Interviewer: The target is an anti-sigma regulatory factor, with this sequence: MSSTGKSAEVRLSIPADGAYIAVPRSVVGNLAARNDFTVDAIDDLRIAVDEACSLLLPHATDGVLECVFEIEPPQLTVRTSAVVPAGWTPDTTSFGWTVLTALVETAGVQTIDGKLTITVTATATAAEIL

The starting minibinder is: PDTITLEINFPNKKGEPITIDLEVVIEDGILTRTRIVYDENGEVTSKETATMPSGPRERQMSRDFVEVVEALL

This is the structural model for those sequences.
Amino acid sequence: MSSTGKSAEVRLSIPADGAYIAVPRSVVGNLAARNDFTVDAIDDLRIAVDEACSLLLPHATDGVLECVFEIEPPQLTVRTSAVVPAGWTPDTTSFGWTVLTALVETAGVQTIDGKLTITVTATATAAEIL
Amino acid sequence: PDTITLEINFPNKKGEPITIDLEVVIEDGILTRTRIVYDENGEVTSKETATMPSGPRERQMSRDFVEVVEALL
């Protein structure tokens, strides 16, 4: 019911296992390419999603990673989440966090009921293509 | 078991919502894939179920998943 208010959405669930991180990386690359992101911005998004998944992977206590890709042109938002140990949050001084924040327009962290979500946003600069 | 799900919600060219649900389950060396497409009225317009050996690679499943997403986008 509430999903009817969004223009486009992709919801992905994978096992929290390194073998599957290529999946969200490929999904975001595809979505960004379809939405007029430059090659460099696509690559940046793929790296950012990979880093977000890698940060959560060792701490996903129920063994699942979720990614929600929200497309509201020209903006693409990716919400990567997992159930994590109480009180755990990403080390914001880590190389992975630093890479993530450097590659996207915004990055944030929120924990609700033990589920930690890393949210990243990027905006395509394709205004002249219109 | 390893379960991968994908739900895609996109408007068609008429602006009508289309939902595609894909589930891949890998258990005991068996891969089961289910794909369901729903039209704007929530009615199933396509359903596919396939069962195969998971084969030599979890990467095969990952590649198949990516191919389905790419064909729909």

Designer: All structures and outcomes here are computed predictions, with no binding measurements behind them.

Interviewer: F10, in the binder's first strand, only grazes target A8. What happens to binding with F10G?

Designer: It likely goes up by a large margin, and this design becomes the reference. G10 has just faint contact with target S7 and A8, so the contacts don't explain the gain. Losing the bulky ring, or freeing the backbone, may let the strand settle better against the target.

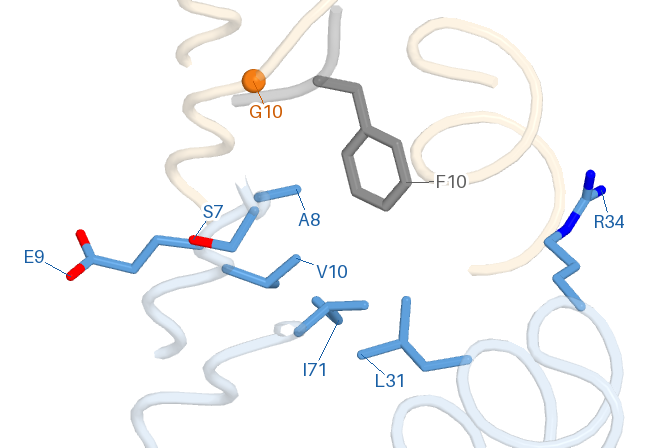
F10G is shown with the old side chain in gray, the new residue in orange, and target residues including S7, A8 and V10 in blue. Dashes in these pictures mark polar contacts in a single prediction; a bond that most other predictions lack is treated as absent in the text.

Interviewer: Binder G15, in the second strand, has no lasting contact with the target. Is G15N predicted to improve on the reference?

Designer: No, they are roughly equal, so G15 stays. The asparagine just reaches target K6, probably too lightly to matter.

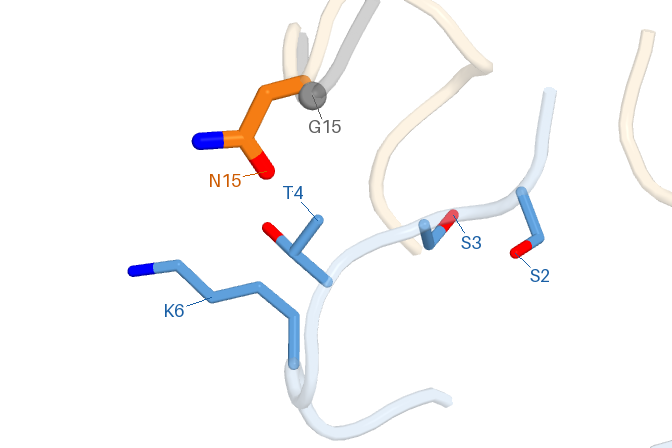
G15N is shown with target S2, S3, T4 and K6.

Interviewer: Binder loop residue E70 forms a salt bridge with R34 on a target helix. Would E70R be a step backward?

Designer: Yes, predicted binding worsens, and E70 is kept. R70 only brushes target N30 and R34. The likely cost is trading an attractive charge pair for neighboring positive charges.

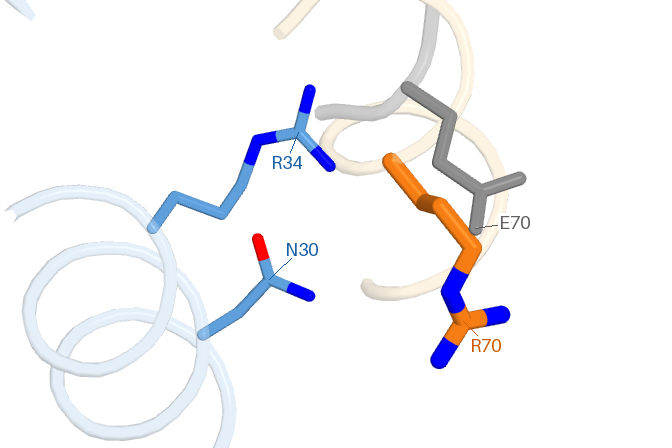
E70R is shown with target N30 and R34.

Interviewer: I4, in the binder's first strand, rests against target I14, P15 and Y20. Would you expect I4N to help engagement?

Designer: No, it should hinder it, so I4 stays. N4 still meets target I14 and Y20 but loses P15. A polar amide probably suits this largely hydrophobic patch poorly, since it gives up favorable interactions with water to sit there.

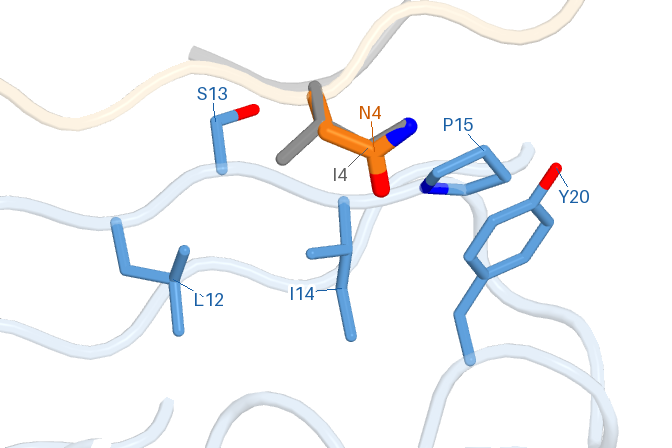
I4N is shown with target I14, P15 and Y20.

Interviewer: Binder loop residue V69 leans on target R34. What happens to binding with V69N?

Designer: It likely goes down, and the reference keeps V69. N69 lies against target N30 instead. Valine can cover the hydrocarbon part of an arginine side chain, and a polar replacement may favor a less useful placement of the loop.

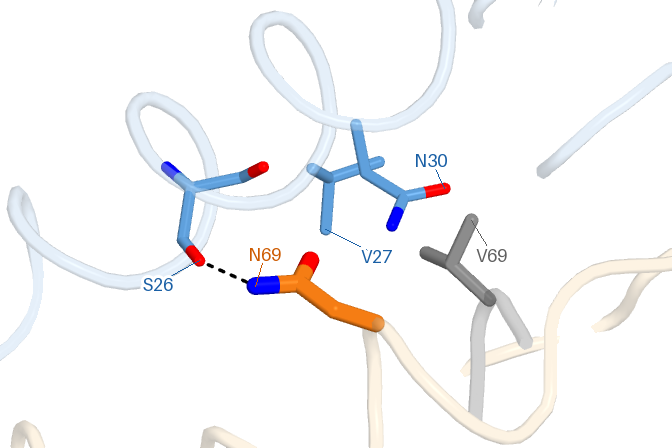
V69N is shown near target S26, V27 and N30, with the old binder laid onto the new pose.

Interviewer: K14, in a binder loop, makes no consistent target contact. Is K14H predicted to be an improvement?

Designer: No, it is about level with the reference and isn't adopted. Histidine finds no steady partner either, which probably explains why changing the shape and charge matters so little.

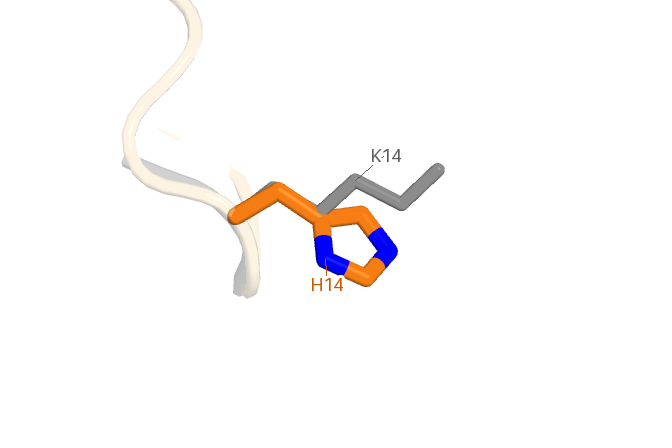
K14H is shown with no target residue close enough to draw.

Interviewer: Binder loop residue F65 sits against V23 on a target helix. Would F65L set the binder back?

Designer: No, it is a predicted step forward, and the reference now carries F10G+F65L. L65 rests on the same target V23, so a change of partner can't account for it. Leucine stays hydrophobic but is smaller than phenylalanine, and may fit the helix surface more comfortably than a flat ring.

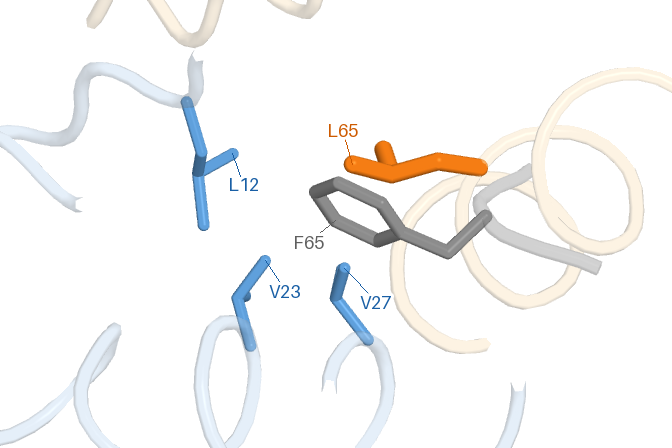
F65L is shown with target L12, V23 and V27.

Interviewer: Binder loop residue D64 lightly touches target S26. Should D64S help the binder engage?

Designer: No, predicted engagement seems unaffected, and D64 remains. S64 has no persistent target contact, suggesting that neither the light touch nor the negative charge contributes much.

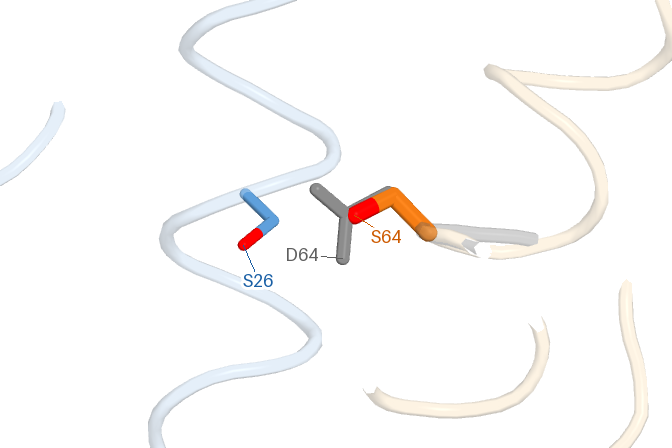
D64S is shown with target S26.

Interviewer: Back at binder I4, which nestles against target I14, P15 and Y20, what does I4Y do to binding?

Designer: It likely lowers it, so I4 is retained. Y4 contacts target I14, Y20 and V23 but not P15, while binder D64 settles against target S26. Since asparagine also does worse, I infer that this site prefers a compact, nonpolar side chain. A large ring may reach farther yet fit less well.

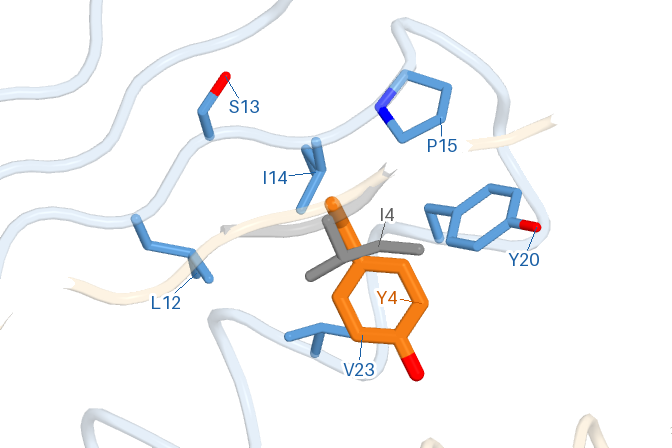
I4Y is shown with target I14, P15, Y20 and V23.

Interviewer: Binder D64 only skims target S26 in the reference. Is D64P predicted to do better?

Designer: No, it is a step backward and is dropped. P64 presses more closely on target S26, but binder I4 loses target P15. Serine is tolerated here, so the likelier problem is proline's restricted backbone, which may distort the loop, rather than the missing charge.

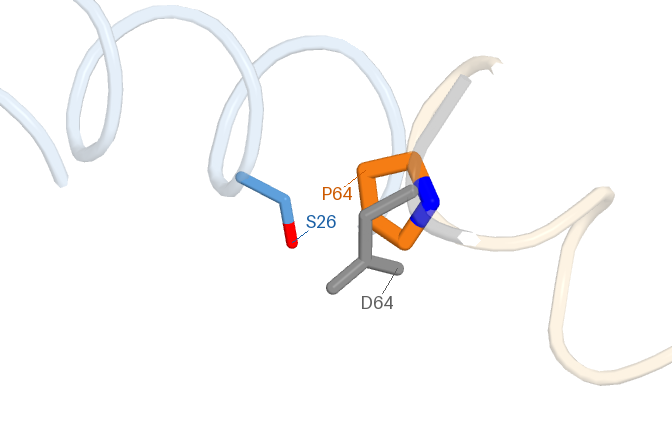
D64P is shown with target S26.

Interviewer: L72, in the loop at the binder's end, has no stable target contact. Would L72E be a step backward?

Designer: No, the prediction is more like standing still, and L72 stays. E72 comes just within reach of target R34. The charges are complementary, but such a glancing encounter probably adds little.

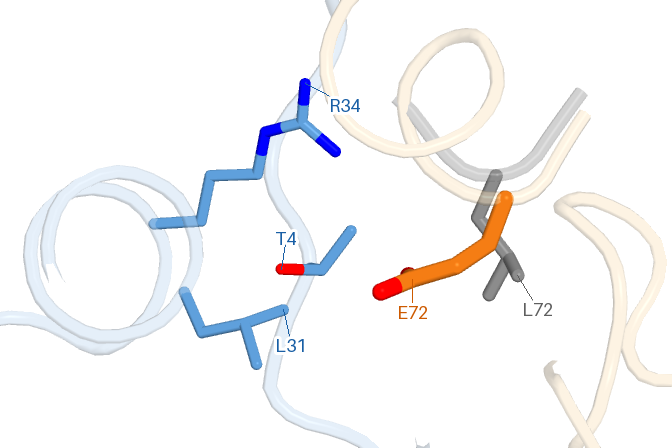
L72E is shown with target T4, L31 and R34.

Interviewer: Its loop neighbor, binder A71, grazes target R34. Would you expect A71P to help?

Designer: No, modelled engagement looks unchanged, so the reference stands. P71 keeps the same faint contact with target R34. This close to the chain's end, a backbone restriction may be easy to accommodate.

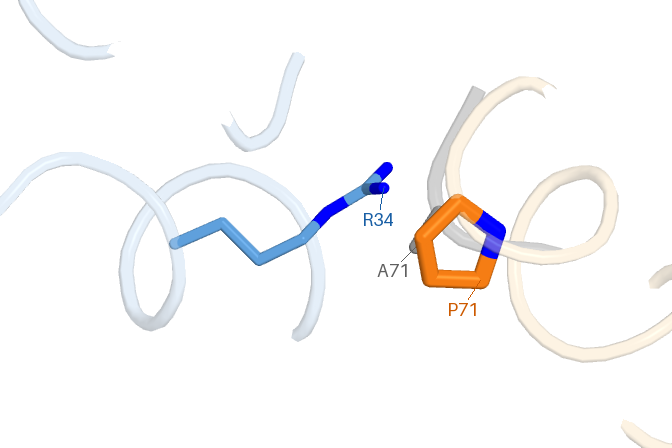
A71P is shown with target R34.

Interviewer: I8, in the binder's first strand, lies against V10 on the target's strand. What happens to binding with I8F?

Designer: It likely stays put, and I8 is kept. F8 rests on target A8 instead. Exchanging one hydrophobic contact for another along the same strand may be an even trade.

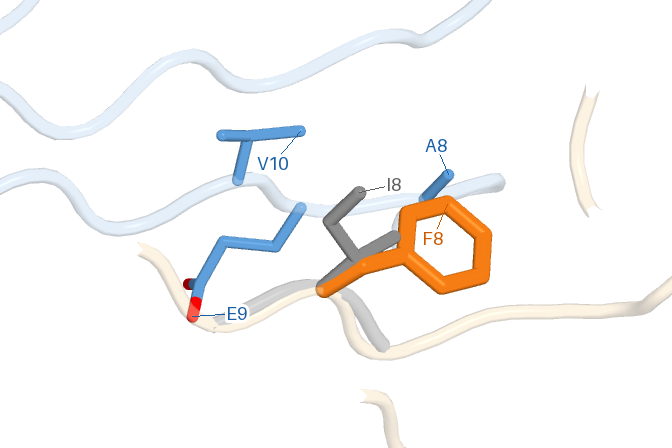
I8F is shown with target A8, E9 and V10.

Interviewer: Binder loop residue M61 lies across target Y20 and V23. Is M61L predicted to beat the reference?

Designer: No, it comes out roughly equal and isn't carried forward. L61 meets target A22 and V23. Binder I4 gains target V23 and loses P15, while binder D64 sits more firmly on target S26. The packing seems to be redistributed without a net benefit.

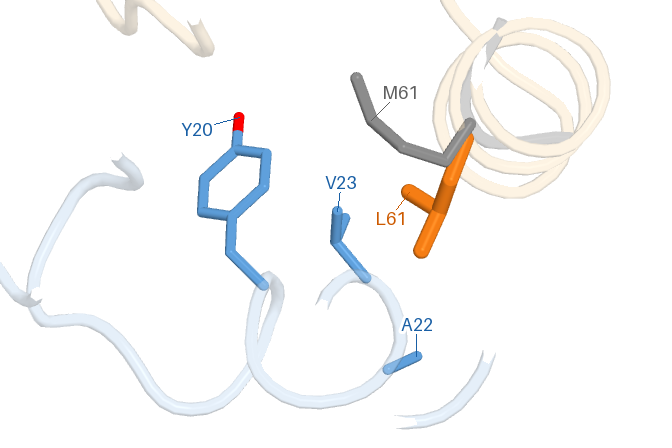
M61L is shown with target Y20, A22 and V23.

Interviewer: P11, in the binder's first strand, brushes K6 and S7 in a target loop. Would P11T lose ground?

Designer: No, predicted binding holds steady, and P11 remains. T11 keeps only a slight touch on target K6. Threonine generally suits strands better than proline, but this position may be too peripheral for that to count.

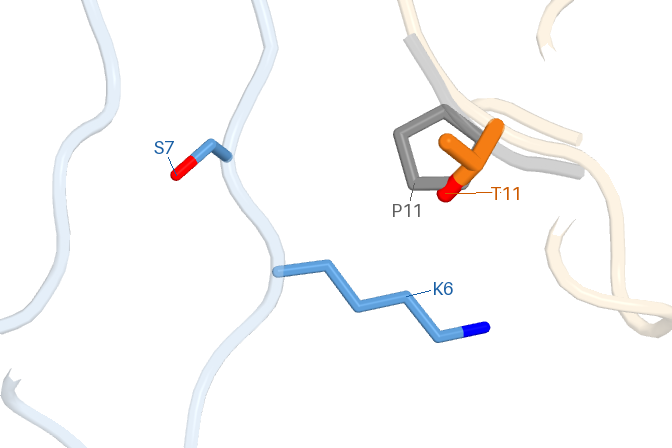
P11T is shown with target K6 and S7.

Interviewer: Returning to binder M61 and its contacts with target Y20 and V23, should M61W help engagement?

Designer: No, it seems unaffected in the prediction, so M61 stays. W61 spreads over target A19, Y20, A22 and V23. Binder D64 gains a hydrogen bond to target S26, and binder I4 trades target P15 for V23. Methionine, leucine and tryptophan fare alike, suggesting that this position accepts varied hydrophobic shapes without rewarding extra bulk.

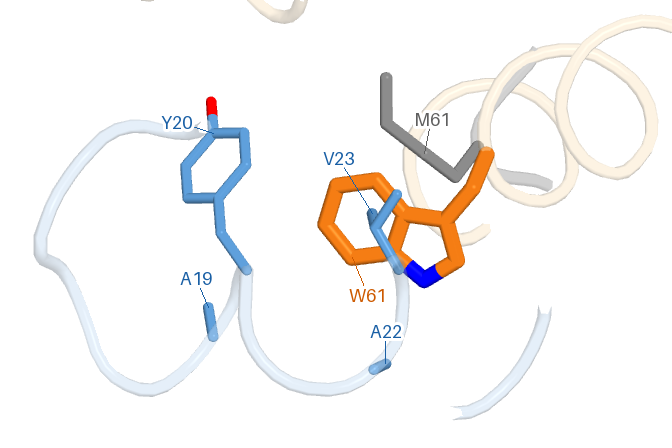
M61W is shown with target A19, Y20, A22 and V23.

Interviewer: Binder loop residue V68 sits against V27 and N30 on the target's helical surface. Where does binding go with V68Q?

Designer: It likely stays where it is, and V68 is retained. Q68 hydrogen-bonds to target S26, including its backbone, and keeps N30 but loses V27. The polar bonds may only offset the lost hydrophobic contact and the cost of shedding water.

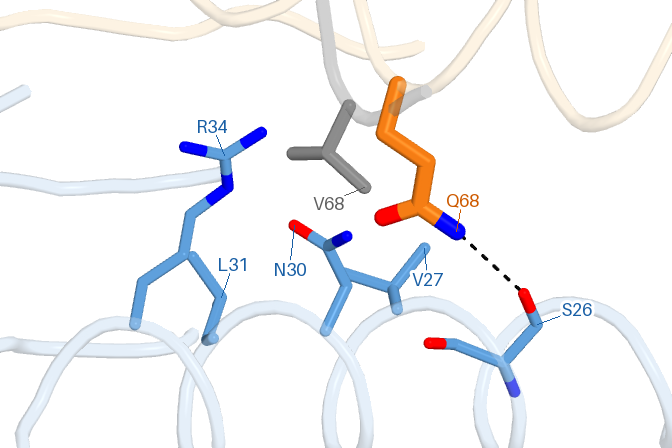
V68Q is shown with target S26, V27 and N30.

Interviewer: Binder I4 still contacts target I14, P15 and Y20. Is I4V a predicted improvement?

Designer: No, it is about equal, so the reference keeps I4. V4 holds target I14 and Y20 without P15. Asparagine and tyrosine lose P15 too, so that loss alone is unlikely to explain their poorer results. Valine shares isoleucine's compact, branched, nonpolar character, which is probably what matters.

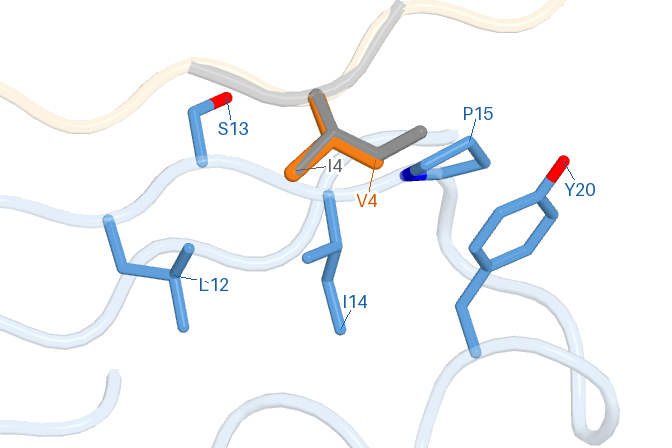
I4V is shown with target I14, P15 and Y20.

Interviewer: E7, in the binder's first strand, pairs its backbone with that of target R11 and sits near the like-charged target E9. Would E7D be a step backward?

Designer: No, predicted binding hardly moves, and E7 stays. D7 preserves the backbone hydrogen bond to target R11, and its shorter side chain no longer comes close to E9. That repulsion is probably minor beside the strand pairing.

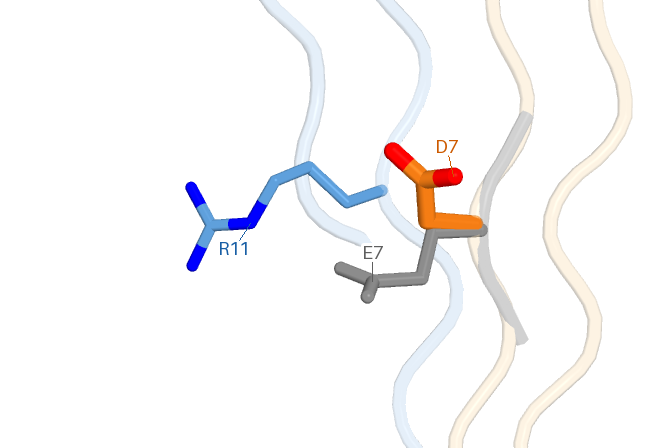
E7D is shown with target R11.

Interviewer: Which design comes out best overall?

Designer: F10G+F65L, which is predicted to bind far better than the start and has a confidently modelled interface. Its sequence is: PDTITLEINGPNKKGEPITIDLEVVIEDGILTRTRIVYDENGEVTSKETATMPSGPRERQMSRDLVEVVEALL

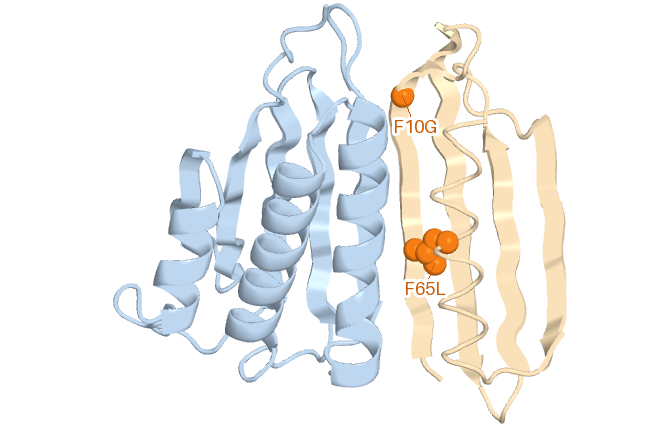
The whole final complex is shown with the target in pale blue, the binder in pale orange, and the changes F10G and F65L as orange spheres.

Interviewer: So what does this target want from a binder?

Designer: The predictions favor a strand paired with the target's strand, plus a loop covering the neighboring helical surface. Binder T5, E7 and N9 make backbone hydrogen bonds to target S13, R11 and E9, respectively. Between them, hydrophobic binder L6 covers target V10 and L12, and binder I8 also meets V10. Binder D2 rests against target P15 and Y20 and hydrogen-bonds to Y20, though no mutation probes it. Binder position 4 does best with isoleucine or valine, and position 10 does far better with glycine than with phenylalanine.

In the binder's loop, M61 and L65 cover target V23, with M61 also reaching Y20, while binder V68 meets target V27 and N30. Leucine is favored over phenylalanine at 65, several hydrophobic sizes serve at 61, and 68 accepts valine or glutamine.

Interviewer: And what should a binder avoid?

Designer: The predictions disfavor asparagine or tyrosine at binder position 4 and proline at 64. They also favor keeping valine over asparagine at 69 and glutamate over arginine at 70, although those comparisons precede F65L and neither residue is among the final design's main contacts. Added bulk or extra hydrogen bonds alone bring no predicted gain here, so the fit of each side chain appears to matter more than how much of the target it touches.